The target is a RelE/ParE family toxin from a type II toxin-antitoxin system of Dyadobacter. The binding site is a helical surface that mixes charged side chains with exposed hydrophobic ones.

Target sequence: MARINWSEEARQDLDTIFLRLNSESLSYSKKWINDVFSKIELLEKFPNMGRTVPETRLTSIREILVGKYRVIYNVAKNNVIEIMAIRHSLRPLSEF

The binder is a 121-residue nanobody, which starts as: DVQLVESGGGLVQAGGSLRLSCAASGFTINEYIMYWGRQAPGKGREWVSGIARRTDYTAYASSVKGRFTISRDNAKNTLYLQMNNLKPEDTALYYCARIVFSRENGLTDYWGQGTQVTVSS

Computed backbone of the complex, before any changes:
């Protein structure tokens, strides 16, 4: 099973999104956090379950959706999955 | 052993100010999301304000935005809540909490015992 590693940027994204969602609804923010970790648990077994991120043109950079957010990750060497960033799904990383 | 001890509550007239403190031991507050919550008599718990780890990002409930400010002092391992322009509706037991994200439990939090704030009209 793959090992999950969180980048500092992804940890900050998680904090920011949680606190922003919590300002609107505590129950939704808790559900969203639980969904994030549930889907990341699946990545340990299925590293390639996410779709490739077309903006990067790299097959190792993938994403999964949790609510309205994209969890961007890299399938790295040595059976490591790096959680790189979390972004709102209406904001592509690059269009051009 | 994790411990959170709130202080600085008391009786204050409407329009006044109080500064709450939350002294933490057994962990470094800068490594966790920290927040203040409150519970008024006969009401459920309400989230008040949170601060992200290692960062200047803060968030507030709409009912307190512009009046309350969350901060921390890493040297003293202490979380603060500056409360200005207090209203009778702010009367509650105020508690601080540490959030832990884990793969097994998602979000869990650890709370202090709280400090009472009473705002007289």
């Amino acid at each position: 099973m793959a090992r999950i590693n969180w980048s500092e940027e992804a940890r900050q994204d998680l904090d920011t999104i949680f606190l922003r969602l919590n300002s609107e609804s505590l129950s939704y923010s808790k559900k969203w956090i639980n969904d994030v970790f549930s889907k990341i648990e699946l990545l340990e077994k299925f590293p390639n379950m996410g779709r490739t991120v077309p903006e990067t043109r790299l097959t190792s950079i993938r994403e999964i959706l949790v609510g309205k957010y994209r969890v961007i990750y890299n399938v790295a060497k040595n059976n490591v999955i790096e959680i790189m960033a979390i972004r709102h799904s209406l904001r592509p990383l690059s269009e051009f | 052993d994790v411990q959170l001890v709130e202080s600085g509550g008391g009786l204050v007239q409407a329009g006044g100010s109080l500064r709450l403190s939350c002294a933490a031991s057994g962990f470094t507050i800068n490594e966790y999301i920290m927040y203040w919550g409150r519970q008024a008599p006969g009401k459920g718990r309400e989230w008040v304000s949170g601060i992200a780890r290692r960062t200047d990002y803060t968030a507030y409930a709409s009912s307190v935005k512009g009046r309350f400010t969350i901060s921390r002092d890493n040297a003293k391992n202490t979380l603060y809540l500056q409360m200005n322009n207090l209203k009778p509706e702010d009367t509650a037991l105020y508690y601080c909490a540490r959030i832990v994200f884990s793969r097994e439990n998602g979000l869990t939090d650890y709370w202090g015992q709280g400090t009472q704030v009473t705002v007289s009209s």

Every structure and binding outcome here is a computer prediction, and none has been measured. Residues are numbered sequentially along each chain, not by an antibody scheme. Each variant is made from the baseline, the best design so far, and all swaps are in the binder.

## Variant 1: R54→Q

R54, in the CDR2 loop, forms a salt bridge with target E8. The predicted effect of R54→Q on binding is neutral, and the baseline stays. Glutamine only grazes E8, which suggests that the bridge adds little here.

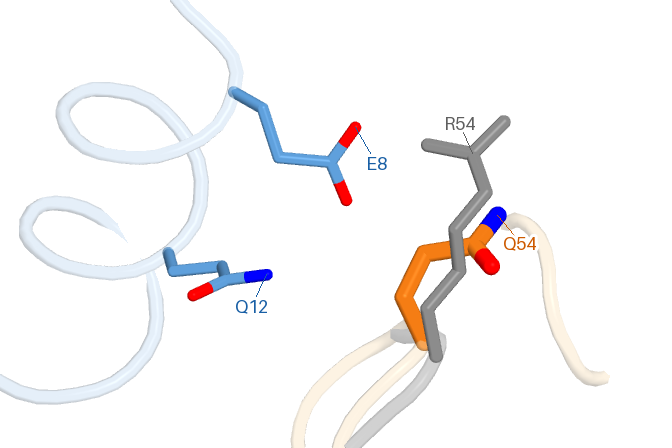
R54→Q near target E8 and Q12, with the old side chain gray, the new one orange and target residues blue. Throughout, dashed lines are the polar contacts of just the one model drawn; the discussion ignores those that don't recur across predictions.

## Variant 2: R103→Y

In CDR3, R103 pairs with target E44. With R103→Y, modelled binding is about as strong as before, so the swap is not kept. Tyrosine lies against target I4, F37 and I40, perhaps making up for the lost salt bridge with hydrophobic contact.

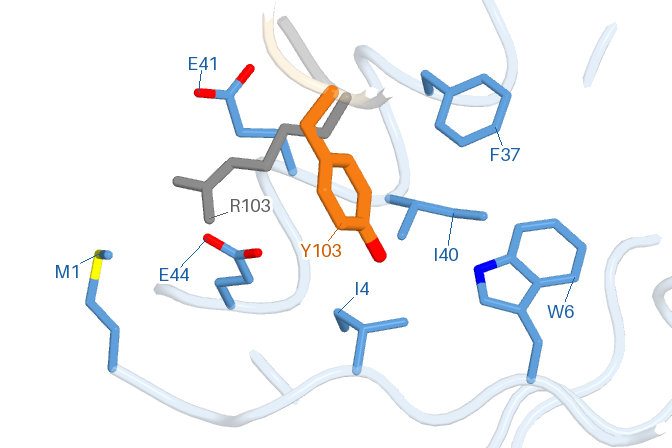
R103→Y among target I4, F37, I40 and E44.

## Variant 3: I33→H and R53→N

Binder I33, in CDR1, rests on target D15 and L19, while CDR2's R53 holds D15 by a salt bridge and a backbone hydrogen bond. The binder bearing both swaps is predicted to stick far worse than the baseline. No reliable pose emerges. Losing the grip on D15 is a plausible cause, though either swap could be responsible.

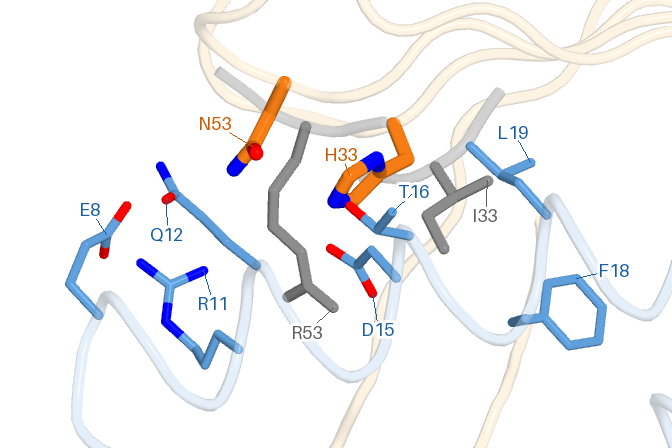
I33→H and R53→N around target D15, F18 and L19.

## Variant 4: A52→N and T55→L

In CDR2, A52 sits against target D15 and T55 against target Q12. Introducing A52→N and T55→L sharply lowers predicted affinity. The binder cannot be placed with confidence, possibly because this loop lies too close to the helix for larger side chains.

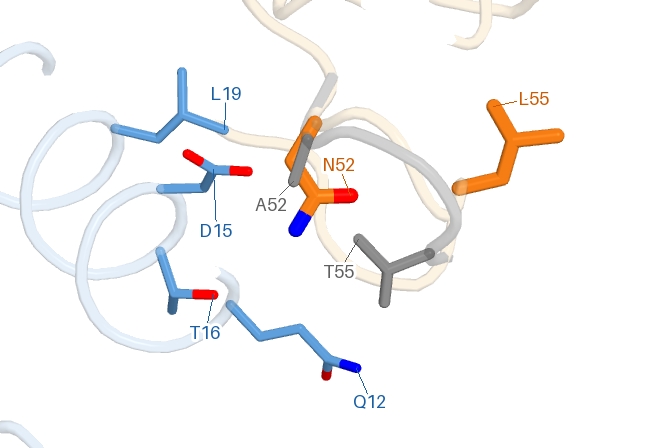
A52→N and T55→L beside target Q12 and D15.

## Variant 5: Y57→F and R103→I

CDR2's Y57 covers target T16 and L19, and R103 still pairs with target E44. Following both swaps, the binder is expected to bind more strongly, and it becomes the baseline.

F57 keeps the old contacts and adds target R20, while I103 settles against target F37, I40 and E41. A compact hydrophobic side chain may suit that patch, but this variant alone cannot divide the credit.

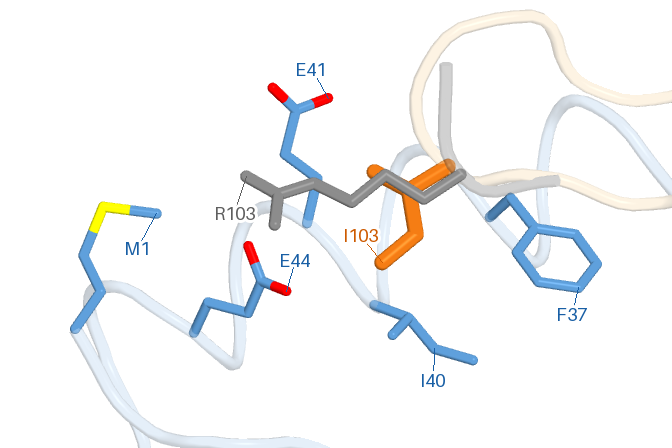
R103→I near target F37, I40, E41 and E44.

## Variant 6: S102→N

S102, in CDR3, only brushes target F37. The computed verdict on S102→N is unfavorable. Asparagine makes no more contact than serine, and binder R53 loses its backbone hydrogen bond to target D15. The cost may be indirect, through a shift in how the loops sit.

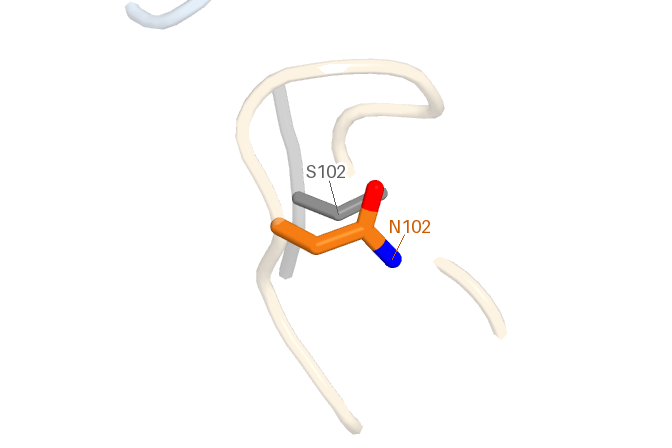
S102→N, with no target residue close enough to draw.

## Variant 7: I99→V

CDR3's I99 leans on target F18. In the I99→V variant, predicted binding is stronger, and the swap is carried forward. Valine itself has no lasting target contact, but binder Y35 now meets F18 and binder R53 meets target R11. Trimming one carbon may let the surrounding residues seat better.

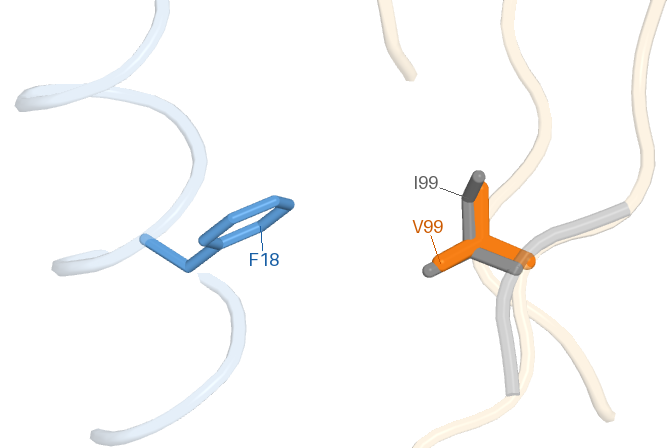
I99→V next to target F18.

## Variant 8: G50→I and L107→Y

G50 in CDR2 hardly reaches target L19. L107 in CDR3 contacts target F18 and I33, with a backbone hydrogen bond to target N34. With both swaps, the binder is modelled to hold on far worse than the baseline.

I50 presses on L19 and Y107 adds target K30, but binder Y35, A52 and R53 lose their packing against target F18, D15 and R11, respectively. The extra bulk may prop the interface apart.

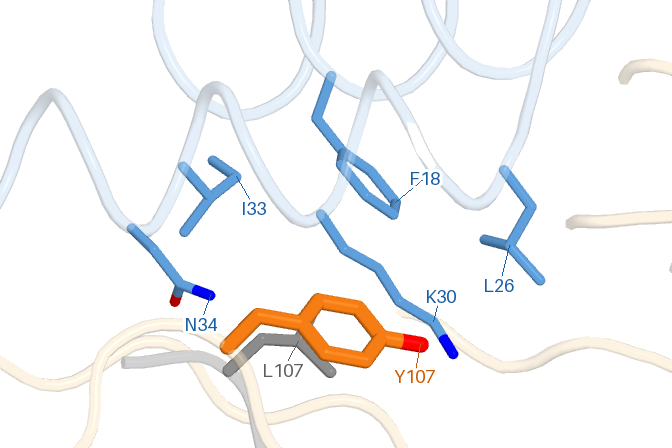
L107→Y among target F18, K30, I33 and N34.

## Variant 9: G50→W and F101→R

G50 lies at the fringe of target L19, and CDR3's F101 nestles among target L14, F18, I33 and F37. Introducing G50→W and F101→R greatly reduces expected affinity. There is no trustworthy pose to inspect. A charge in a hydrophobic patch and a large ring in place of glycine are both plausible culprits.

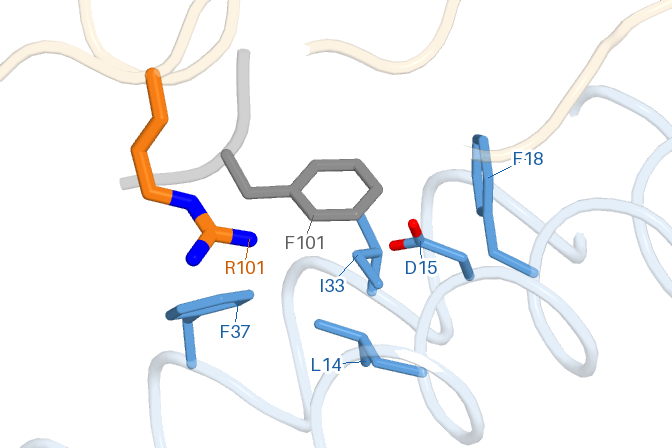
F101→R, laid onto the earlier design's pose, near target L14, F18, I33 and F37.

## Variant 10: F101→Y and I103→R

F101 occupies that same hydrophobic patch, and I103 touches target F37, I40 and E41. After these swaps, the binder is predicted to bind more weakly.

Y101 retains only F37 from its patch and hydrogen-bonds to E41, while R103 forms salt bridges with target E41 and E44. The new polar contacts apparently fail to repay the lost hydrophobic burial.

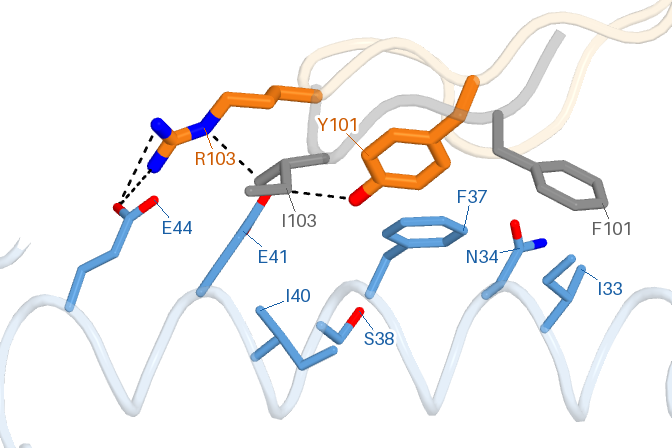
F101→Y and I103→R near target F37, E41 and E44.

## Variant 11: F101→L and L107→V

Binder F101 and L107 share target F18 and I33, and F101 also reaches target L14 and F37. The prediction for this pair of swaps is favorable, making it the new baseline.

L101 keeps all four contacts. V107 keeps F18 and I33 and adds target K30, though the backbone hydrogen bond to target N34 goes. Smaller aliphatic side chains may fit together more comfortably here, but neither swap is tested alone.

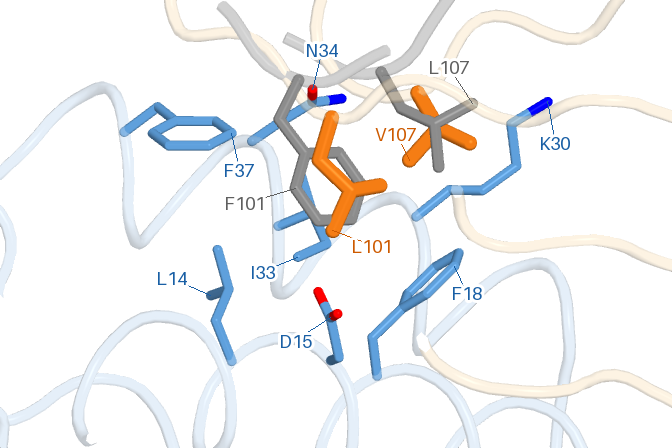
F101→L and L107→V against target L14, F18, K30, I33 and F37.

## Variant 12: R54→H and S102→M

R54 makes its salt bridge to target E8, and S102 skims target F37. In this variant, computed binding is far weaker than in the baseline. H54 gives up the bridge, and M102 still scarcely meets F37. Since glutamine was tolerated at 54, suspicion leans toward 102, but the contacts do not explain so large a drop.

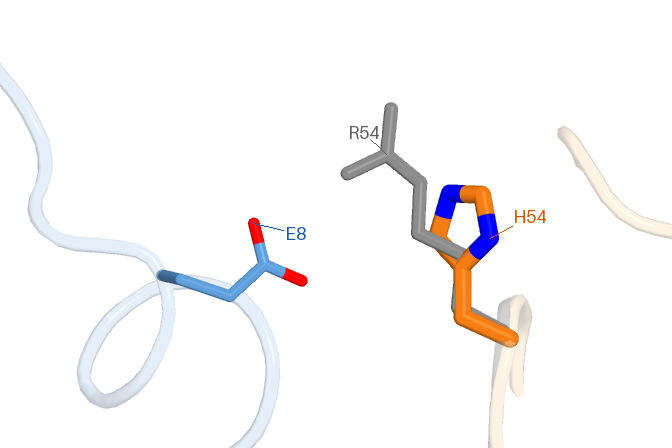
R54→H beside target E8.

## Variant 13: L101→K and S102→T

L101 contacts target L14, F18, I33 and F37, with S102 at the edge of F37. The binder carrying both swaps is expected to stick much worse.

K101 keeps only F37, and T102 has no stable contact. Binder Y35 and V107 also come off target F18. Lysine's charge probably resists burial, though threonine may disturb the loop too.

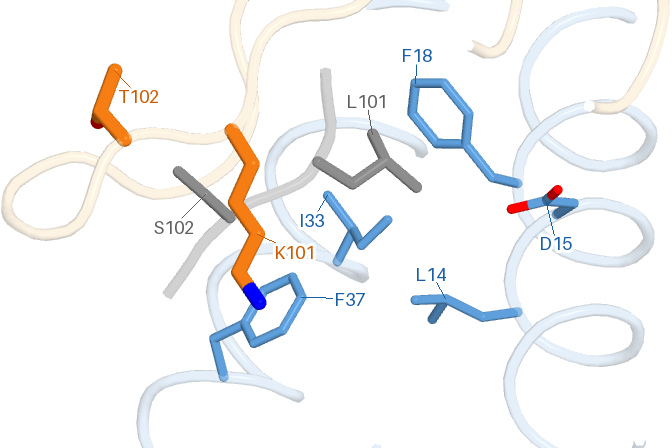
L101→K and S102→T near target L14, F18, I33 and F37.

## Variant 14: Y35→K and V107→F

CDR1's Y35 lies against target F18 and hydrogen-bonds to target N22, while V107 touches target F18, K30 and I33. Making both swaps lowers modelled affinity.

K35 finds no steady partner, F107 loses target I33, and binder framework residue W47 leaves target L26. Thinner packing at this end of the site is the likely cost.

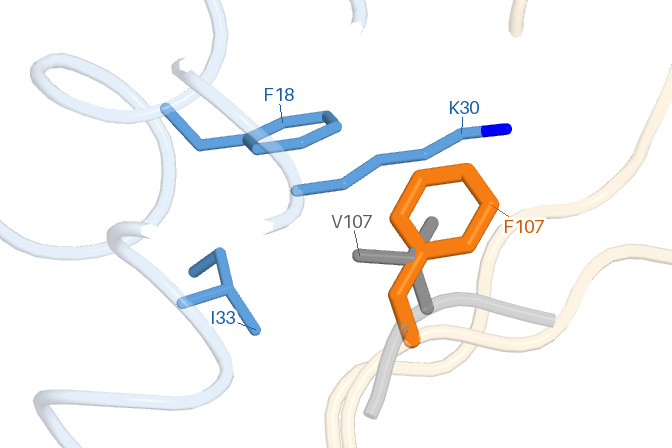
V107→F by target F18, K30 and I33.

## Variant 15: A52→F

In this baseline, A52 makes only glancing contact with target D15 and L19. Following A52→F, the binder is predicted to bind far more weakly. No dependable pose is found. As with the variant carrying asparagine here, lack of room is a likely reason: a residue with little contact need not have space to grow.

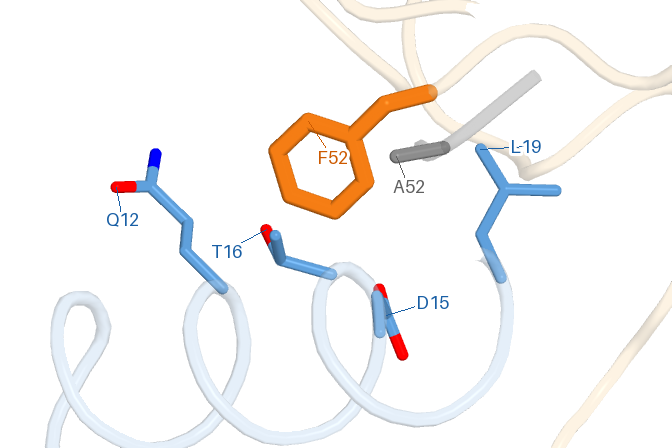
A52→F near target Q12, D15, T16 and L19.

## Variant 16: F57→Y

F57 rests on target T16 and L19, and F57→Y restores the starting residue. The predicted effect is neutral, so the baseline keeps phenylalanine. Tyrosine makes the same contacts, suggesting that the hydroxyl matters little and that R103→I drove the gain in variant 5.

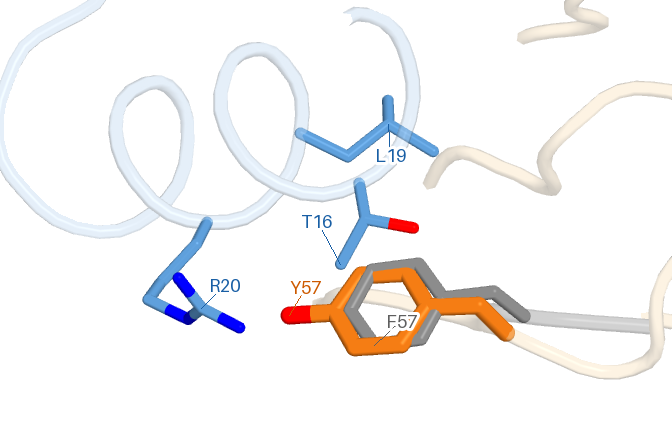
F57→Y beside target T16, L19 and R20.

## What this target wants

The best design is variant 11, which carries Y57→F, I99→V, F101→L, R103→I and L107→V. It is predicted to bind far better than the start, with a confidently modelled interface.

Final sequence: DVQLVESGGGLVQAGGSLRLSCAASGFTINEYIMYWGRQAPGKGREWVSGIARRTDFTAYASSVKGRFTISRDNAKNTLYLQMNNLKPEDTALYYCARVVLSIENGVTDYWGQGTQVTVSS

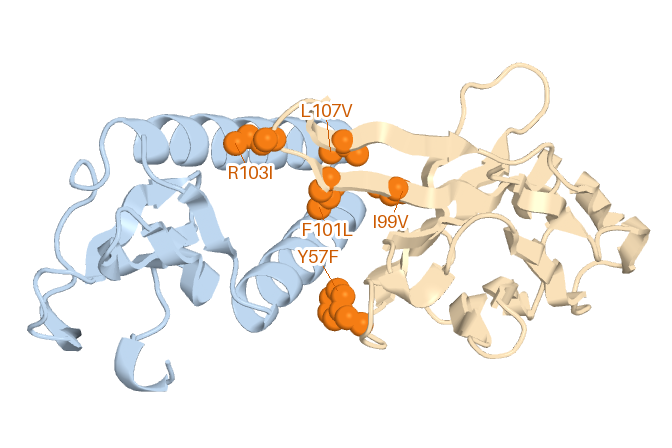
The final complex, with the target pale blue, the binder pale orange and side chains that differ from the start as orange spheres.

The predictions favor modest, aliphatic side chains in CDR3. Binder L101 covers target L14, F18, I33 and F37, flanked by I103 on target F37 and E41 and by V107 on target F18, K30 and I33. Valine at 99 appears to help binder Y35 reach F18.

Elsewhere, they favor keeping binder R53 and I33 on target D15, Y35 and W47 around target N22, and either phenylalanine or tyrosine at 57 over target T16 and L19. The salt bridge from binder 54 looks dispensable, at least with glutamine there.

They argue against bulk at binder 52 and against trading hydrophobic packing for salt bridges. Charged or polar groups at 101 and larger residues at 50, 102 and 107 also look best avoided, although most of that evidence comes from paired swaps.